Biochemist: The target is an archaeal DUF1858 domain-containing protein: MITKESIIGDVLKKYPDSAEVMFKHGLHCIGCRVSAYESIENGCKVHGMDEKQVDALVKEINKSIRA

The starting binder is an antibody Fv: VH: QVQLVQSGAEVKKPGSSVKVSCKASGGTSNLYYIGWVRQAPGQGLEWVGSVFVLFSYANYARKFQGRVTITADKSSNIAYMELTSLRFEDTAVYYCAREGFERPVPGSGKTYEFEYVWGQGTTVTVSS VL: QSALTQPPSASGSPGQSVTISCTGTYNDVGDYNYVSWYQQHAGKVPKLMIFEDNRRASGVPDRFSGSKSGNTASLTVSGLQAEDEADYYCSSIVVKSYLEVFGGGTKLTVL

Where do they meet?

Structural biologist: Mainly along the target loop from His28 to Glu38, with helices on either side. The target's Arg33 reaches between the antibody chains and forms salt bridges with H:Glu99 and L:Glu100. H: and L: mark the heavy and light chains, target residues have no prefix, and numbering is sequential along each chain. All structures and outcomes here are computed predictions, without experimental confirmation.

Biochemist: What happens with H:Phe101 to Tyr plus L:Tyr34 to Ala?

Structural biologist: H:Phe101 lies against Gly9, Gly31 and Ala36, while L:Tyr34 touches Val34 and Val46 and hydrogen-bonds to Glu38. The mutant ranks lower than the start. H:Tyr101 shifts toward Leu12 and Lys13, and the alanine keeps only Val34. Either the shift or the lost light-chain contacts could be responsible.

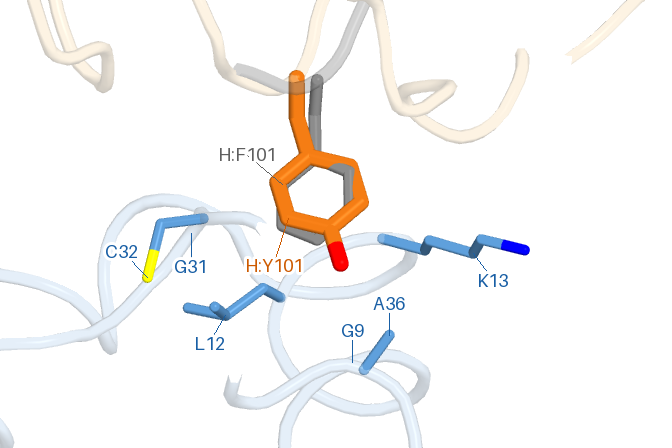
H:Phe101 to Tyr near Gly9, Leu12 and Gly31, with the old binder overlaid on the new pose, the old side chain gray, the new orange and target residues blue. Here and below, any dashes link polar atoms that lie close in one sampled model; the text follows the consensus of the predictions, so the two can differ.

Biochemist: And H:Phe114 to Leu?

Structural biologist: This residue contacts Cys32, Arg33, Ala36 and Tyr37, and its backbone hydrogen-bonds to Tyr37. Predicted binding is reduced. Leucine retains only Cys32, apparently covering too little of the loop in this setting.

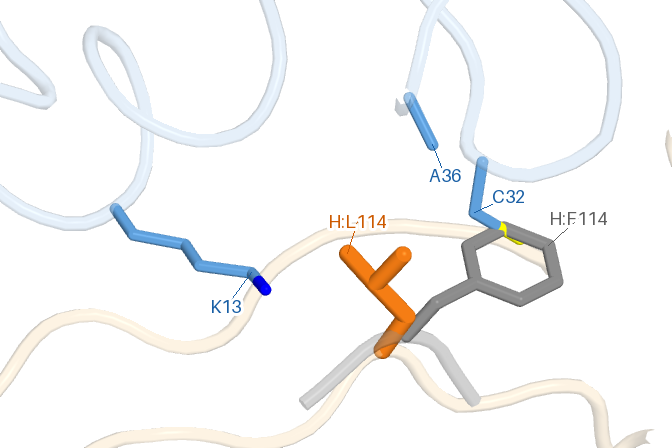
H:Phe114 to Leu near Cys32 and Ala36, with the old binder overlaid on the new pose.

Biochemist: What about L:Glu100 to Phe?

Structural biologist: The glutamate pairs with Arg33, and replacing it is predicted to weaken binding. Phenylalanine hardly reaches the arginine, and the missing charge partner is the likely cost.

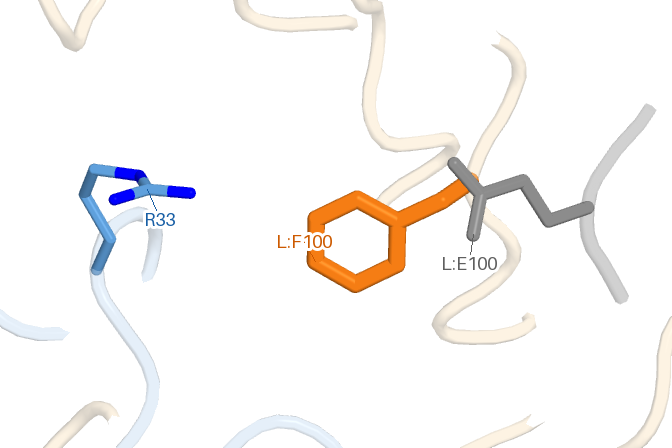
L:Glu100 to Phe beside Arg33.

Biochemist: How about H:Glu113 to Tyr with L:Arg55 to Lys?

Structural biologist: H:Glu113 only grazes Tyr37, whereas L:Arg55 rests against it. This pair comes out behind in the prediction. Both new residues meet Tyr37 much as before, so the contacts don't explain why.

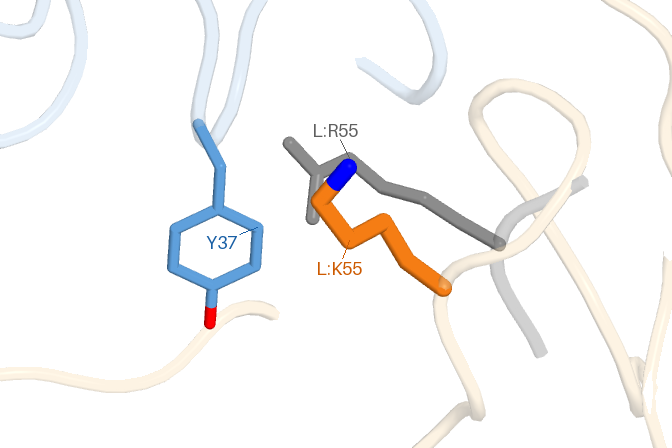
L:Arg55 to Lys beside Tyr37.

Biochemist: And H:Phe101 to Met with L:Ser36 to Tyr?

Structural biologist: The phenylalanine covers Gly9, Gly31 and Ala36, and the serine just brushes Arg33. The mutant ranks far lower. Its pose is too uncertain to read contacts from, so crowding of Arg33 by tyrosine is only a guess.

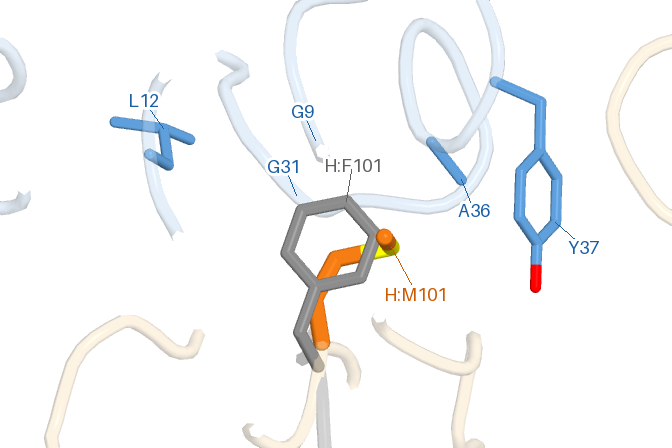
H:Phe101 to Met near Gly9, Gly31 and Ala36, with the mutant overlaid on the earlier pose.

Biochemist: What do H:Tyr112 to Lys and H:Tyr116 to Asp do together?

Structural biologist: H:Tyr112 touches Gly9, Asp10 and Tyr37, and H:Tyr116 flanks Arg33. The pair is predicted to be damaging. No reliable pose emerges, though trading two rings for charges may sacrifice packing.

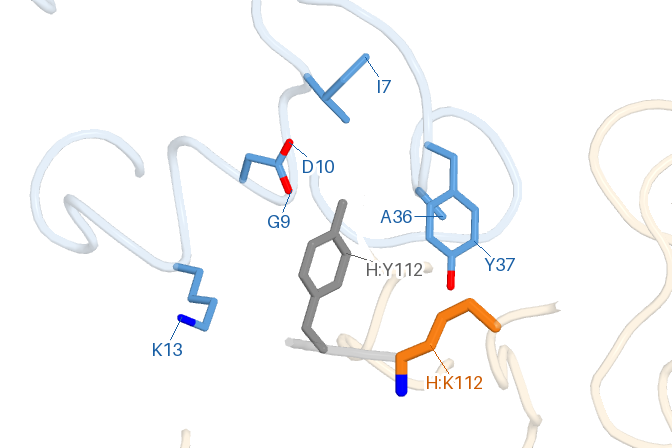
H:Tyr112 to Lys near Gly9, Asp10 and Tyr37, with the mutant overlaid on the earlier pose.

Biochemist: What about H:Phe52 to Leu with H:Phe101 to Leu?

Structural biologist: H:Phe52 contacts Phe23 and Ile30, and H:Phe101 contacts Gly9, Gly31 and Ala36. Predicted binding is improved, making this the best design so far. H:Leu52 keeps Phe23, H:Leu101 exchanges Ala36 for Leu12, and H:Leu31 picks up Ile30. Smaller side chains may let the loops settle better, but neither mutation can be credited alone. Both carry forward.

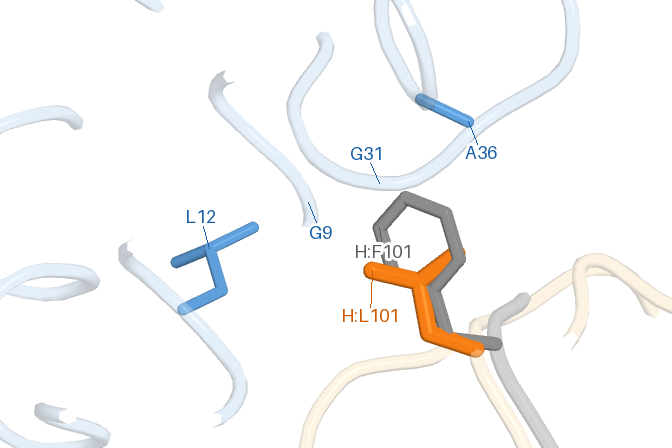
H:Phe101 to Leu among Gly9, Leu12, Gly31 and Ala36.

Biochemist: On that background, what does H:Phe114 to Leu do?

Structural biologist: The phenylalanine still spans Cys32, Arg33, Ala36 and Tyr37. This time predicted binding is essentially unchanged. Leucine holds Cys32, Arg33 and the backbone bond to Tyr37, which may explain the milder result. The mutation isn't kept.

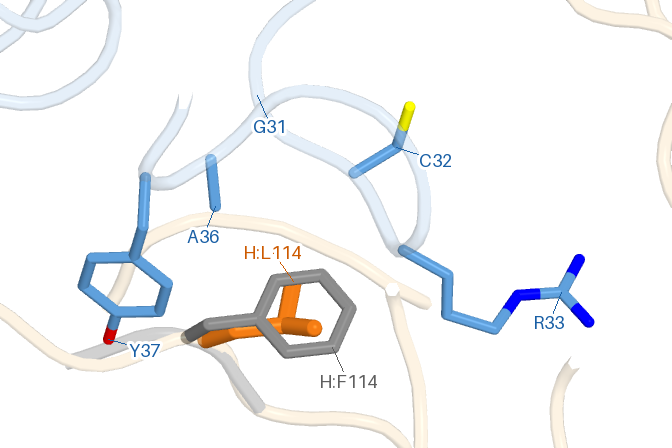
H:Phe114 to Leu near Cys32, Arg33 and Tyr37.

Biochemist: And H:Leu101 to Pro with L:Tyr32 to Ile?

Structural biologist: The leucine meets Gly9, Leu12 and Gly31, and the tyrosine meets Val46 and Gly48. The mutant comes out far behind in the prediction. Proline keeps only Gly31, and isoleucine scarcely reaches Val46. Packing thins on both flanks, and proline may also distort its loop.

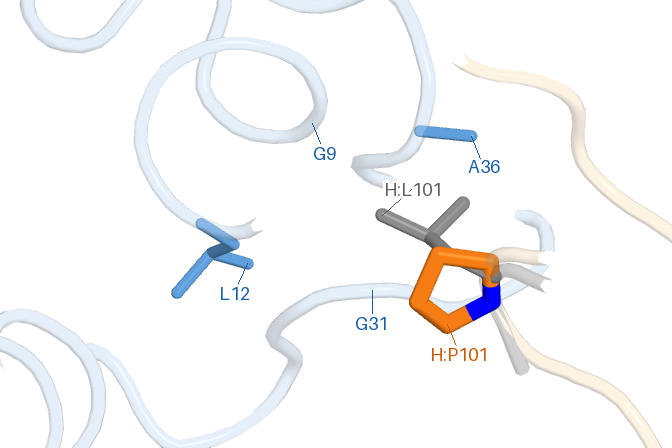
H:Leu101 to Pro near Gly9, Leu12 and Gly31.

Biochemist: How does H:Leu101 to Val fare with L:Tyr98 to Leu?

Structural biologist: H:Leu101 has those same partners, while L:Tyr98 lies on Cys29 and Cys32 and hydrogen-bonds to Arg33. The mutant ranks lower. Valine reaches only Gly31, and L:Leu98 touches His28 and Cys29 without bonding to Arg33. Shorter reach or the missing hydroxyl could account for it.

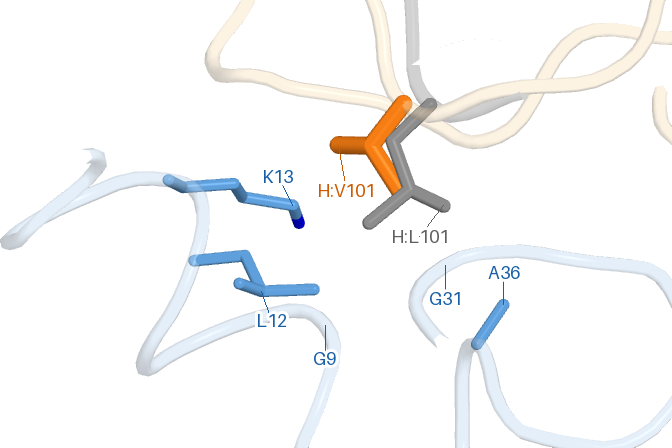
H:Leu101 to Val near Gly9, Leu12 and Gly31.

Biochemist: What about H:Tyr33 to Met?

Structural biologist: The tyrosine hydrogen-bonds to the backbone of His28 and Ile30 and touches Cys29 and Cys32. The mutation is predicted to be tolerated, ranking about the same, and isn't kept. Methionine makes no stable target contact, so those bonds seem dispensable, or new light-chain packing against Arg33 and Val34 compensates.

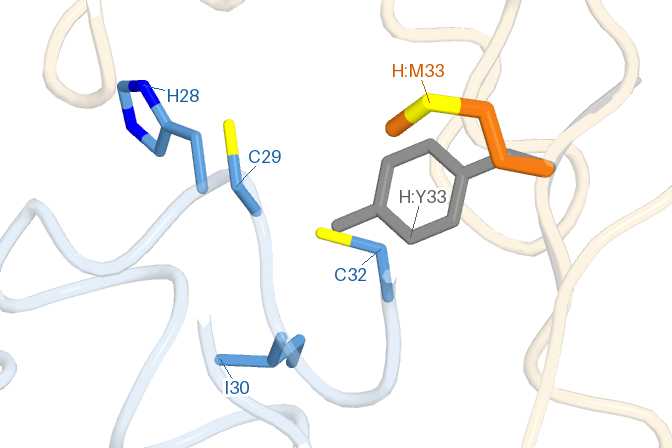
H:Tyr33 to Met beside His28, Cys29, Ile30 and Cys32.

Biochemist: And H:Leu31 to Phe with H:Leu101 to Ile?

Structural biologist: Both leucines touch Leu12. H:Leu31 also meets Ile30, and H:Leu101 meets Gly9 and Gly31. Predicted binding is reduced. H:Phe31 trades Ile30 for Ala19, and H:Ile101 trades Leu12 for Ala36. Both remain hydrophobic, which suggests a problem of shape.

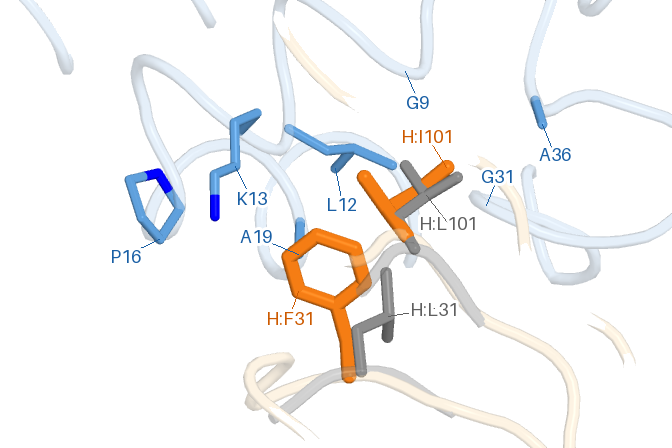
H:Leu101 to Ile and H:Leu31 to Phe around Leu12, Ala19, Gly31 and Ala36.

Biochemist: What does L:Glu100 to Leu do?

Structural biologist: It replaces a salt-bridge partner of Arg33 and is predicted to weaken binding. Leucine makes only glancing contact, and a new hydrogen bond from L:Ser36 to Arg33 apparently cannot make up for the charge.

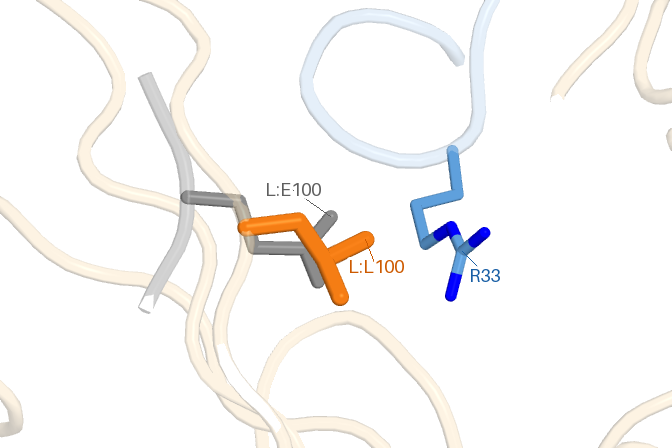
L:Glu100 to Leu beside Arg33.

Biochemist: How about H:Tyr33 to Trp with L:Ile93 to Leu?

Structural biologist: The tyrosine bonds to the His28 and Ile30 backbone beside Cys29 and Cys32, and the isoleucine touches Arg33 and Val34. The mutant ranks higher and becomes the best design so far. Tryptophan retains the Ile30 bond and Cys32 contact, and leucine retains Val34. No new partners appear, so the contacts don't explain the gain or say which mutation supplies it.

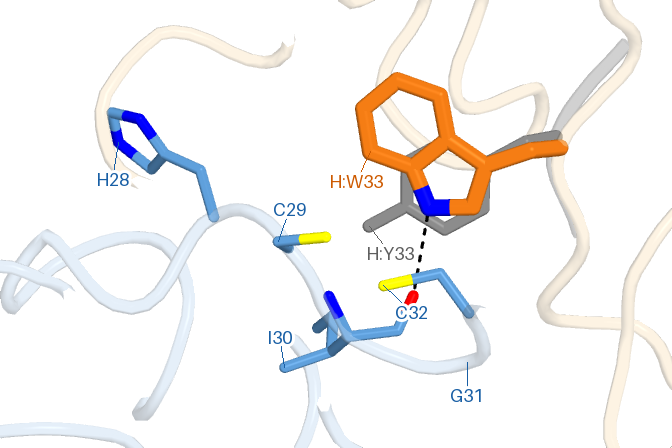
H:Tyr33 to Trp beside His28, Ile30 and Cys32.

Biochemist: And H:Tyr57 to Arg with L:Glu100 to Asp?

Structural biologist: The tyrosine lies against Phe23 and His28, hydrogen-bonding to the latter, and the glutamate pairs with Arg33. Predicted binding is greatly reduced. Yet arginine keeps Phe23 and the hydrogen bond, and aspartate keeps the salt bridge. Lost packing against His28 or the shorter acid may matter, but the contacts hardly explain so large a drop.

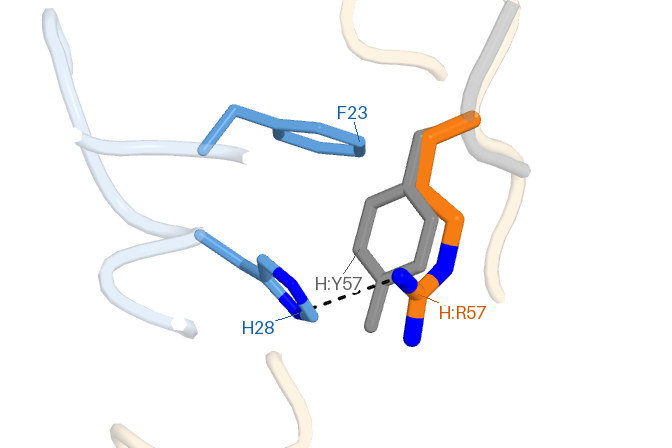
H:Tyr57 to Arg beside Phe23 and His28.

Biochemist: What about L:Ser36 to Leu?

Structural biologist: The serine is only just within reach of Arg33. The mutation is predicted to be damaging. Leucine now presses against Arg33, while L:Tyr34 loses Val46. Extra bulk probably disturbs the pocket, which would also fit the earlier mutant with tyrosine here.

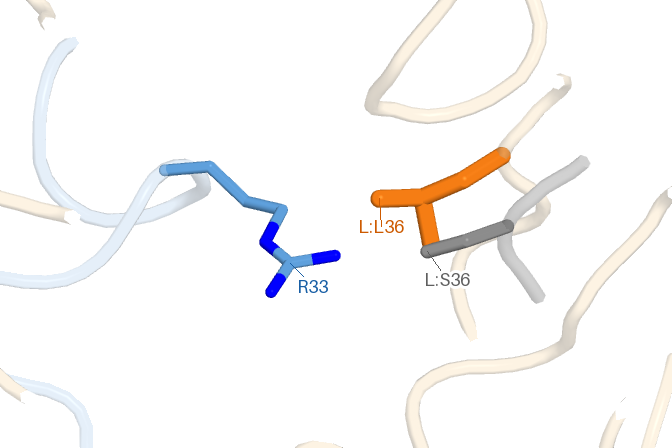
L:Ser36 to Leu beside Arg33.

Biochemist: And H:Leu101 to Phe with H:Phe114 to Leu?

Structural biologist: In the best design so far, H:Leu101 touches Gly9, Gly31 and Ala36, and H:Phe114 spans Cys32, Arg33, Ala36 and Tyr37. The mutant ranks about level and isn't kept. H:Leu114 holds only Arg33, but H:Phe101 covers Gly31, Cys32 and Ala36, so one ring may partly stand in for the other.

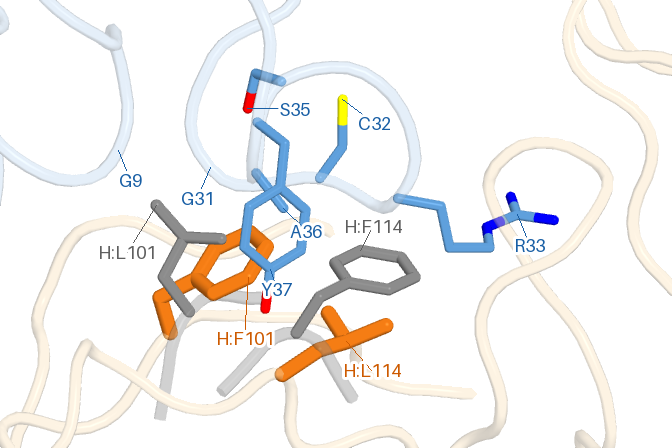
H:Leu101 to Phe and H:Phe114 to Leu around Gly31, Cys32, Arg33 and Ala36.

Biochemist: What does H:Tyr112 to Trp do?

Structural biologist: Here the tyrosine contacts Gly9, Asp10, Lys13, Ala36 and Tyr37, and hydrogen-bonds to the Ala36 backbone. The mutation is predicted to strengthen binding and is kept. Tryptophan covers much the same surface but bonds to Asp10 instead. H:Leu101 regains Leu12, although H:Phe114 loses its backbone bond to Tyr37. The broader ring may bridge the target's helix and loop more snugly.

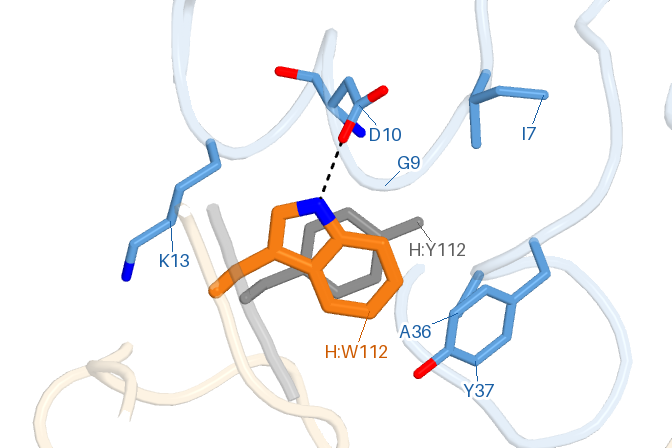
H:Tyr112 to Trp among Gly9, Asp10, Lys13, Ala36 and Tyr37.

Biochemist: Which design is best overall?

Structural biologist: That one, which ranks far higher than the start and has a confidently predicted interface. It combines H:Tyr33 to Trp, H:Phe52 to Leu, H:Phe101 to Leu, H:Tyr112 to Trp and L:Ile93 to Leu.

Its sequence is: VH: QVQLVQSGAEVKKPGSSVKVSCKASGGTSNLYWIGWVRQAPGQGLEWVGSVLVLFSYANYARKFQGRVTITADKSSNIAYMELTSLRFEDTAVYYCAREGLERPVPGSGKTWEFEYVWGQGTTVTVSS VL: QSALTQPPSASGSPGQSVTISCTGTYNDVGDYNYVSWYQQHAGKVPKLMIFEDNRRASGVPDRFSGSKSGNTASLTVSGLQAEDEADYYCSSLVVKSYLEVFGGGTKLTVL

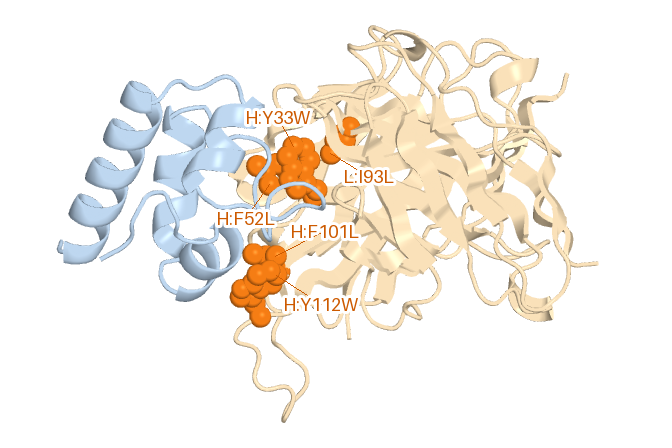
The final complex, with the target pale blue, the binder pale orange and side chains that differ from the start as orange spheres.

Biochemist: So what does this target want from a binder?

Structural biologist: The predictions favor an acidic pocket for Arg33, formed by H:Glu99 and L:Glu100, lined with aromatics and left uncrowded by a small residue at L:36. Around it they favor tryptophan at H:112, spanning Asp10 and Tyr37, and hydrophobic cover for Gly9, Leu12 and Phe23. The leucines at H:52 and H:101 are supported only as a pair, as are H:Trp33 and L:Leu93. Phenylalanine is the safer choice at H:114, where tolerance of leucine depends on the background.

They argue against hydrophobic replacements for L:Glu100 and bulk at L:36. Less certainly, because the evidence comes from paired mutations, they disfavor proline or beta-branched residues at H:101, charges at H:57, H:112 and H:116, and giving up the tyrosines at L:32, L:34 and L:98.